The target is an EFTu/EF1A C-terminal domain-containing protein from Bacillota: MLLLEAEIYLHKPSDSASALKNDLETRHIIRPSINFGNDQLFSGDIWALHQEKMFYRGVNYTVLIKMPTIESEAFESIGRFVRPGNSFRIQTGLRVIGTGTIKDYIYEE

The starting binder is an antibody Fv: VH: QITLKESGPTLVKPTQTLTLTCTVSGFSVKPNDVHWIRQPPGKALEWLGVIEWNGKTEYNAAFMSRLTITKDNSKNQVVLTMNNMDPVDTATYYCARANDLSPALEYWGQGTLVTVSS VL: DIQMTQSPSSLSASVGDRVTITCKASQDIHHNLAWYQQKPGKAPKLLIYDTDFLRTGVPDRFSGSGYGTDFTFTISSLQPEDIATYFCQQYYGLSLTFGQGTKLEIK

Modelled complex:
Amino acid sequence: MLLLEAEIYLHKPSDSASALKNDLETRHIIRPSINFGNDQLFSGDIWALHQEKMFYRGVNYTVLIKMPTIESEAFESIGRFVRPGNSFRIQTGLRVIGTGTIKDYIYEE
Amino acid sequence: QITLKESGPTLVKPTQTLTLTCTVSGFSVKPNDVHWIRQPPGKALEWLGVIEWNGKTEYNAAFMSRLTITKDNSKNQVVLTMNNMDPVDTATYYCARANDLSPALEYWGQGTLVTVSS
Amino acid sequence: DIQMTQSPSSLSASVGDRVTITCKASQDIHHNLAWYQQKPGKAPKLLIYDTDFLRTGVPDRFSGSGYGTDFTFTISSLQPEDIATYFCQQYYGLSLTFGQGTKLEIK
């Protein structure tokens, strides 16, 4: 399982035509796909770190992303992309809805 | 309360054009994506297409040559037009609204049965 | 288009039984799968989205699992009101596609 601490940014409509239509409530499940840049998509559960009730589009948030489907073989294939300071895309299917930057990570077997 | 309701003819002759209207309440069409889906009697659901918040459309390739989806934001209506109807197009037609992040179809209209027969 | 193959096509079970329905995608759809219940003469009702998340108000006897191409829908203890047809549906691609459905009956 890969666990990320990251800064995320959900696009505003003025930033991208593919932006979400609404801000996200943190009491609901937030499970986008994470693209580290090698065209492989992985499910990630986004959790608020500072008791935020909303993730507004156009605002940076520091979050926790749980990625339980990343096991050792998958982590070896993406390990060079999973480094502090590296960027990733946030997607729903093929639609890019935001970006993030890795601050820290833990890989647990 | 969020509702969608399909309206239009229930009987259409072969070769005629079908026009169905989806009227929504409890939300605005303008910022939302609205889908059309059909179900032939006793058969699987078939996705027809979507009109997105910005007016962009996507259609099922099997129907795209004879299918048009439009909307009128001021009337809170989405319109399906399907040319050259055939008896195999007999189905219940639904409009539905998808969720934003996880675009499963959360809200459905009651559906309207359209019969194509001479 | 991403094809969704559902099995079985029909199923007969007793009240209290564990019921399992499977859905297979023709390509990797990650977590982008929903399950619907449809009763005769009614529109489909969304039960589960994102593979395993129950919509508010759905009883916890319903569950989903899987990832990628192979997905499972389970009713842990079948109830009389669960008689319906169940559909899977993917929303990873630009086109939405549905499984052909599983008709569930009480014997």

The site is mostly loops, with a few strand residues. The heavy chain sits around target Leu20, Lys21 and Arg95, and the light chain around target Ile29, Arg31 and Leu41. Numbering is sequential along each chain. All structures are predictions, and the outcomes are computed from them rather than measured.

## Light Y49M

Versus the starting design, the light Y49M variant is predicted to be a much weaker binder. Framework Tyr49 only grazes target Ile29, yet with methionine the antibody cannot be placed reliably. So slight a contact does not explain the loss.

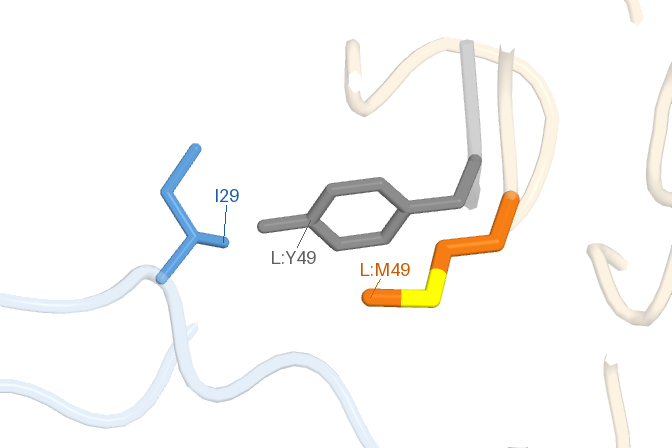
Light Y49M, with the old side chain in gray, the new one in orange and target Ile29 in blue. Dashes in these pictures mark polar contacts in a single prediction; the discussion ignores those that don't recur across predictions.

## Light Y92W

Light Y92W, in CDR-L3, helps predicted binding and becomes the current lead. Tyrosine rests against target Leu41, Gly93 and Leu94, and tryptophan keeps the first two contacts. It gains no new partner, but its broader ring may cover this nonpolar patch better.

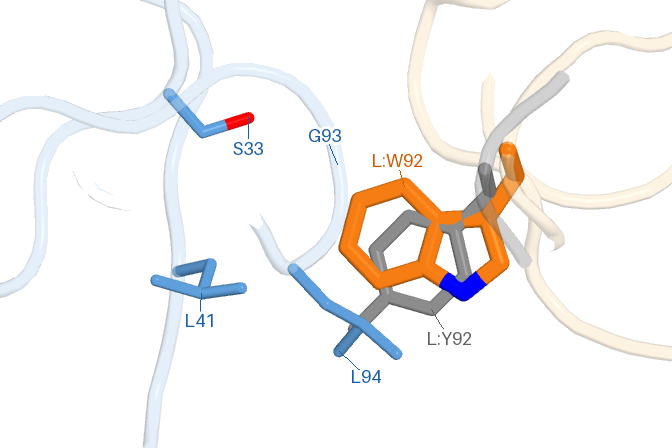
Light Y92W with target Ser33, Leu41, Gly93 and Leu94.

## Heavy P31N

Predicted affinity for the heavy P31N variant goes up, and the mutation joins light Y92W in the current lead. Proline and asparagine both merely brush target Lys21, so the contacts leave the gain unexplained. Replacing proline may let CDR-H1 settle more favorably.

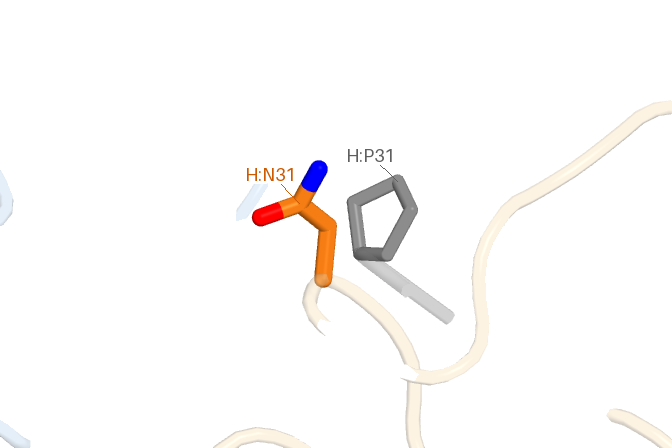
Heavy P31N, with no target residue close enough to draw.

## Heavy L101F

Versus the current lead, heavy L101F is expected to bind far more weakly. Leu101, in CDR-H3, nestles among target Leu20, Leu24 and Ile30 while its backbone hydrogen-bonds to target Thr92. The variant yields no dependable complex, perhaps because a rigid aromatic ring fits this aliphatic cluster poorly.

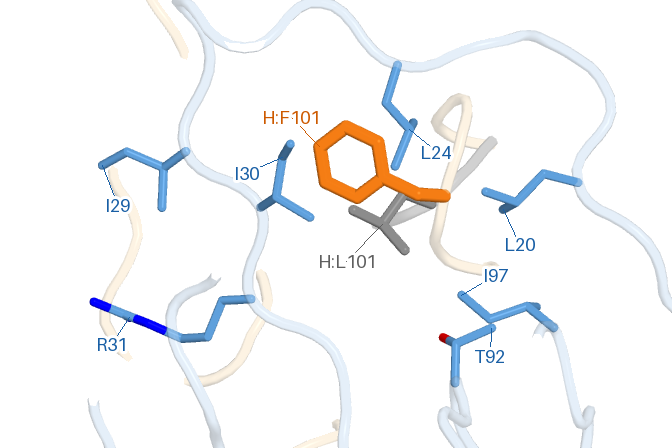
Heavy L101F among target residues including Leu20, Leu24, Ile30 and Thr92.

## Heavy D33Y and light Y49F

Together, heavy D33Y and light Y49F hurt modelled binding severely. Tyrosine cannot make the salt bridge from CDR-H1 Asp33 to target Lys21, and phenylalanine removes the hydroxyl of light Tyr49, beside target Ile29. The resulting binding mode is uncertain, and this design does not separate the two effects.

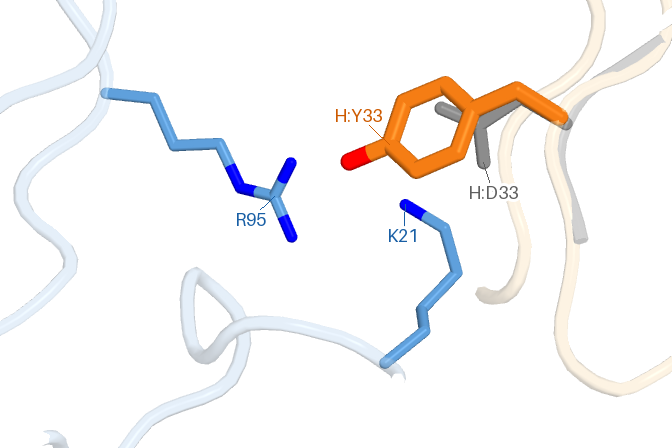
Heavy D33Y laid onto the earlier design's pose, with target Lys21 and Arg95.

## Heavy D100N and light D50L

With heavy D100N and light D50L, predicted affinity goes down sharply. Heavy Asp100, in CDR-H3, forms salt bridges with target Lys21 and Arg95, while light Asp50, in CDR-L2, hydrogen-bonds through its backbone to target Arg31. No reliable interface emerges for the variant. Losing negative charge near these basic residues is a plausible cause, though either mutation could be responsible.

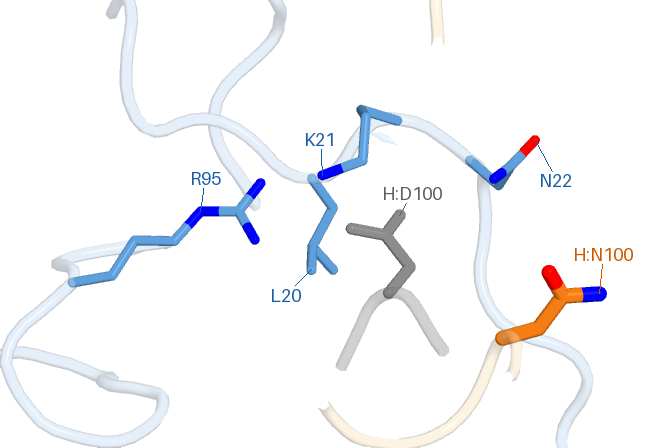
Heavy D100N superposed on the earlier design's pose, with target Leu20, Lys21, Asn22 and Arg95.

## Heavy L101D

Against the current lead, heavy L101D is predicted to be much the weaker binder. Its position on the target is unresolved. A carboxylate in place of leucine would face target Leu20, Leu24 and Ile30, probably giving up both hydrophobic packing and its own hydration.

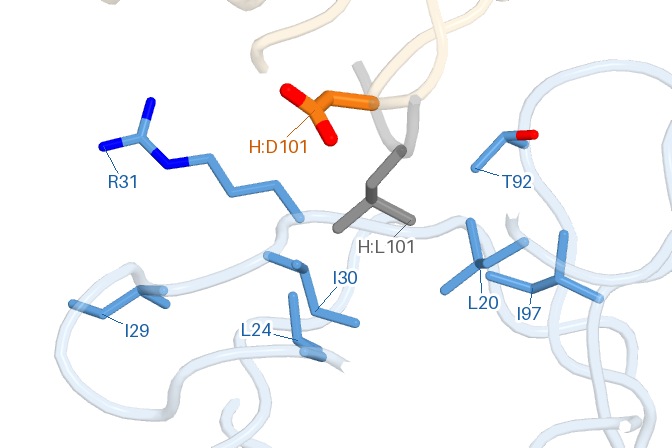
Heavy L101D among target residues including Leu20, Leu24 and Ile30.

## Light H31Q

Light H31Q, in CDR-L1, greatly hurts computed binding. Histidine lies against target Arg31, Pro32 and Ser43, and hydrogen-bonds to Ser43 and the Arg31 backbone. Glutamine can also form hydrogen bonds but gives no convincing complex, suggesting that the compact ring is what combines packing with suitable bond geometry.

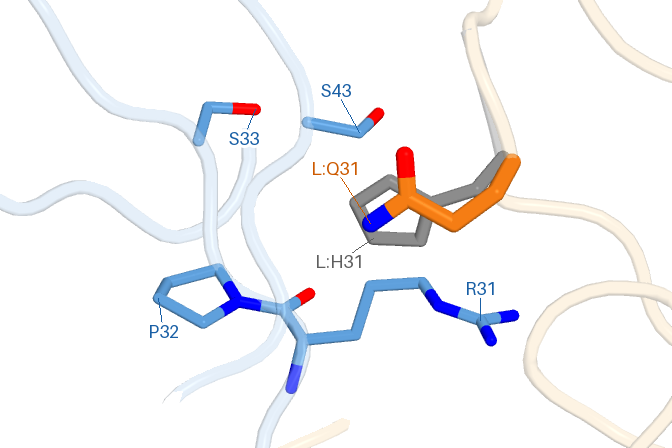
Light H31Q laid onto the earlier design's pose, with target Arg31, Pro32, Ser33 and Ser43.

## Heavy N31W

Predicted affinity for the heavy N31W variant goes down, so asparagine stays. Tryptophan, like asparagine, only skims target Lys21, and the contacts offer no explanation. A small polar residue may suit this peripheral position better than a large ring with little to lean on.

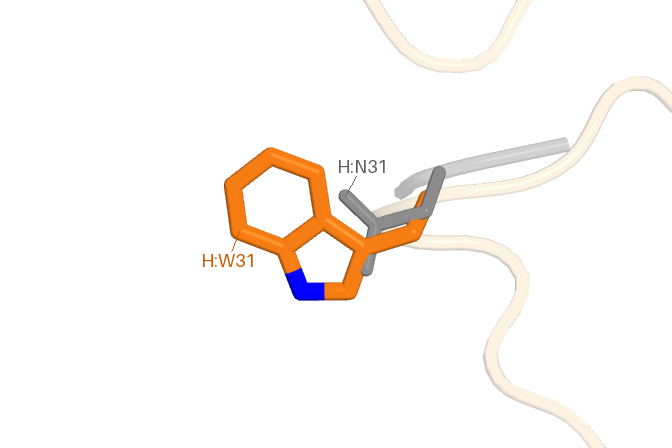
Heavy N31W, with no target residue near enough to show.

## Heavy D33G

Versus the current lead, heavy D33G is expected to be a far weaker binder. Glycine removes the carboxylate that pairs with target Lys21, and the antibody has no well-defined placement. The lost salt bridge is the likely cause, possibly compounded by a looser CDR-H1.

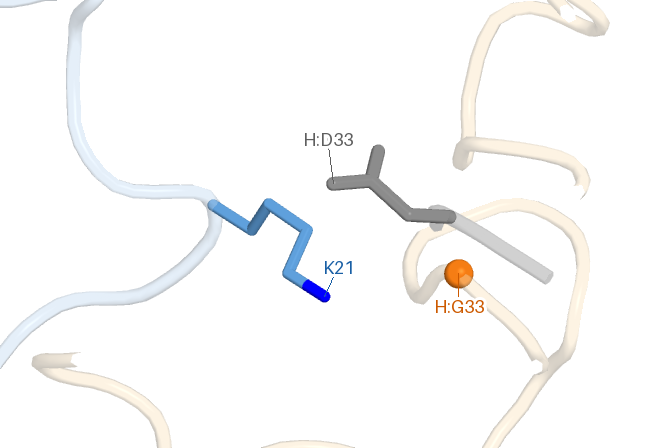
Heavy D33G with target Lys21.

## Heavy D33E

Heavy D33E hurts predicted binding badly. Glutamate keeps the negative charge, yet no trustworthy complex results. The salt bridge to target Lys21 seems to depend on the shorter reach of aspartate as well as its charge.

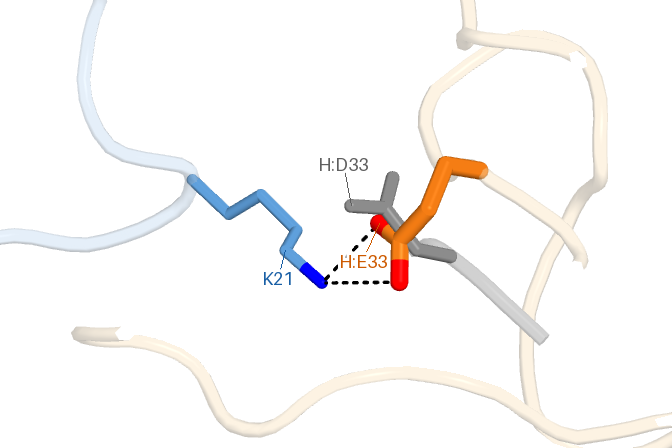
Heavy D33E with target Lys21.

## Light D50Y

Computed affinity for the light D50Y variant falls steeply. Asp50 bonds to target Arg31 through its backbone, which tyrosine could do in principle, but the variant's binding mode is unresolved. The ring may crowd the site, or the negative charge near Arg31 may matter.

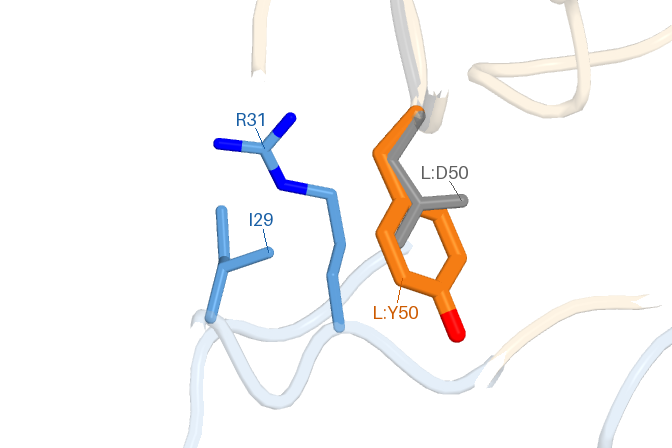
Light D50Y superposed on the earlier design's pose, with target Ile29 and Arg31.

## Light D52S

Compared with the current lead, light D52S is predicted to bind much more weakly. Asp52, in CDR-L2, forms a salt bridge with target Arg31 that short, neutral serine cannot reproduce. The variant has no reliable placement, consistent with this charge pair anchoring the loop.

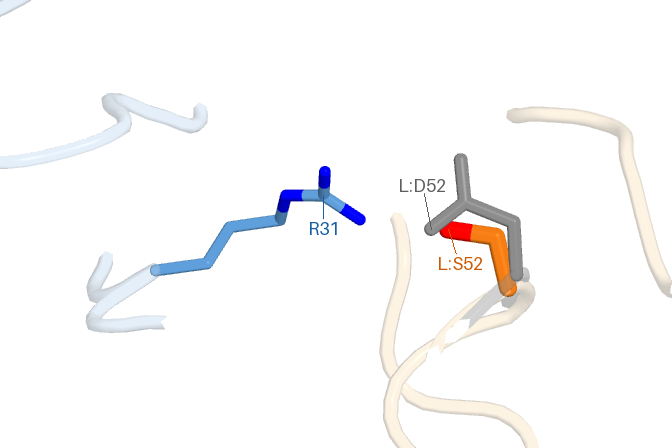
Light D52S laid onto the earlier design's pose, with target Arg31.

## Light F53L and L54R

Light F53L and L54R, both in CDR-L2, together help modelled binding and enter the current lead. Phe53 contacts target Ile29 in the preceding lead, whereas Leu53 lies against both Ile29 and Arg31, as phenylalanine does in the starting design. Light Arg54 makes no consistent target contact. Leucine may fit more snugly, or arginine may act indirectly, but neither can be credited alone.

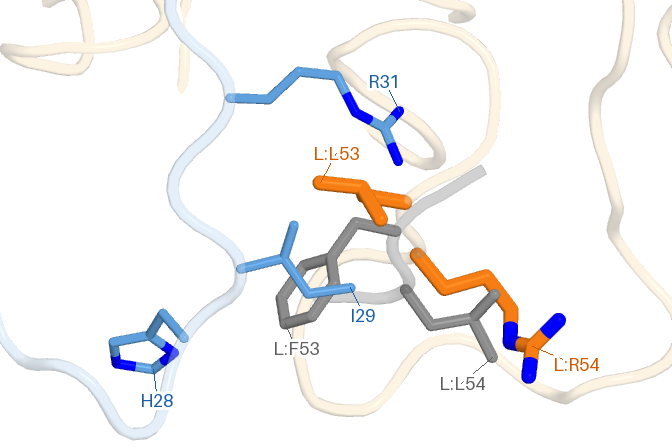
Light F53L and L54R with target His28, Ile29 and Arg31.

## Heavy D100L

Predicted affinity for the heavy D100L variant drops far below that of the current lead. Asp100 rests against target Leu20 and Lys21, hydrogen-bonds to the backbone of Lys21 and Asn22, and pairs with the charges of Lys21 and Arg95. A leucine side chain offers none of these polar interactions, which probably explains why no credible complex emerges.

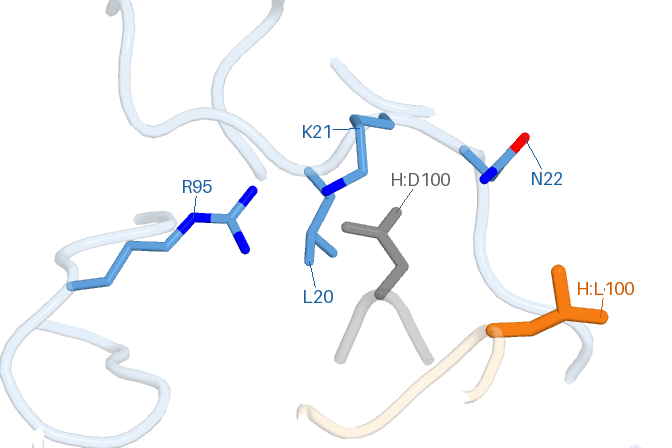
Heavy D100L superposed on the earlier design's pose, with target Leu20, Lys21, Asn22 and Arg95.

## Final design and site preferences

The best design carries heavy P31N and light F53L, L54R and Y92W, and is predicted to bind far better than the start: VH: QITLKESGPTLVKPTQTLTLTCTVSGFSVKNNDVHWIRQPPGKALEWLGVIEWNGKTEYNAAFMSRLTITKDNSKNQVVLTMNNMDPVDTATYYCARANDLSPALEYWGQGTLVTVSS VL: DIQMTQSPSSLSASVGDRVTITCKASQDIHHNLAWYQQKPGKAPKLLIYDTDLRRTGVPDRFSGSGYGTDFTFTISSLQPEDIATYFCQQYWGLSLTFGQGTKLEIK

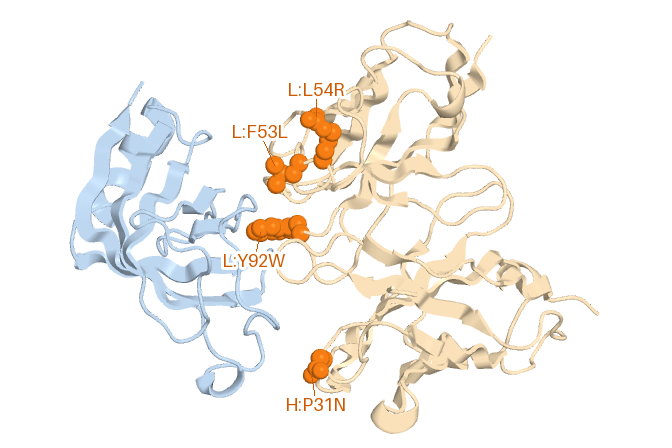
The final complex, with the target in pale blue, the binder in pale orange and the side chains that differ from the start as orange spheres.

The predictions favor aspartates facing the target's basic residues: heavy Asp33 at Lys21, heavy Asp100 at Lys21 and Arg95, and light Asp52 at Arg31. They also favor heavy Leu101 against target Leu20 and Ile30, light His31 beside target Pro32 and Ser43, and light Trp92 over target Leu41 and Gly93. Asparagine is preferred to proline or tryptophan at heavy 31, and light Leu53 and Arg54 are favored as a pair.

The predictions argue against neutralizing those aspartates, lengthening heavy Asp33 to glutamate, or placing an aromatic ring or an acid at heavy 101. Light Tyr49 and Asp50 are also best retained despite their modest contacts. At this site, side-chain size and shape appear to matter alongside charge and hydrophobicity.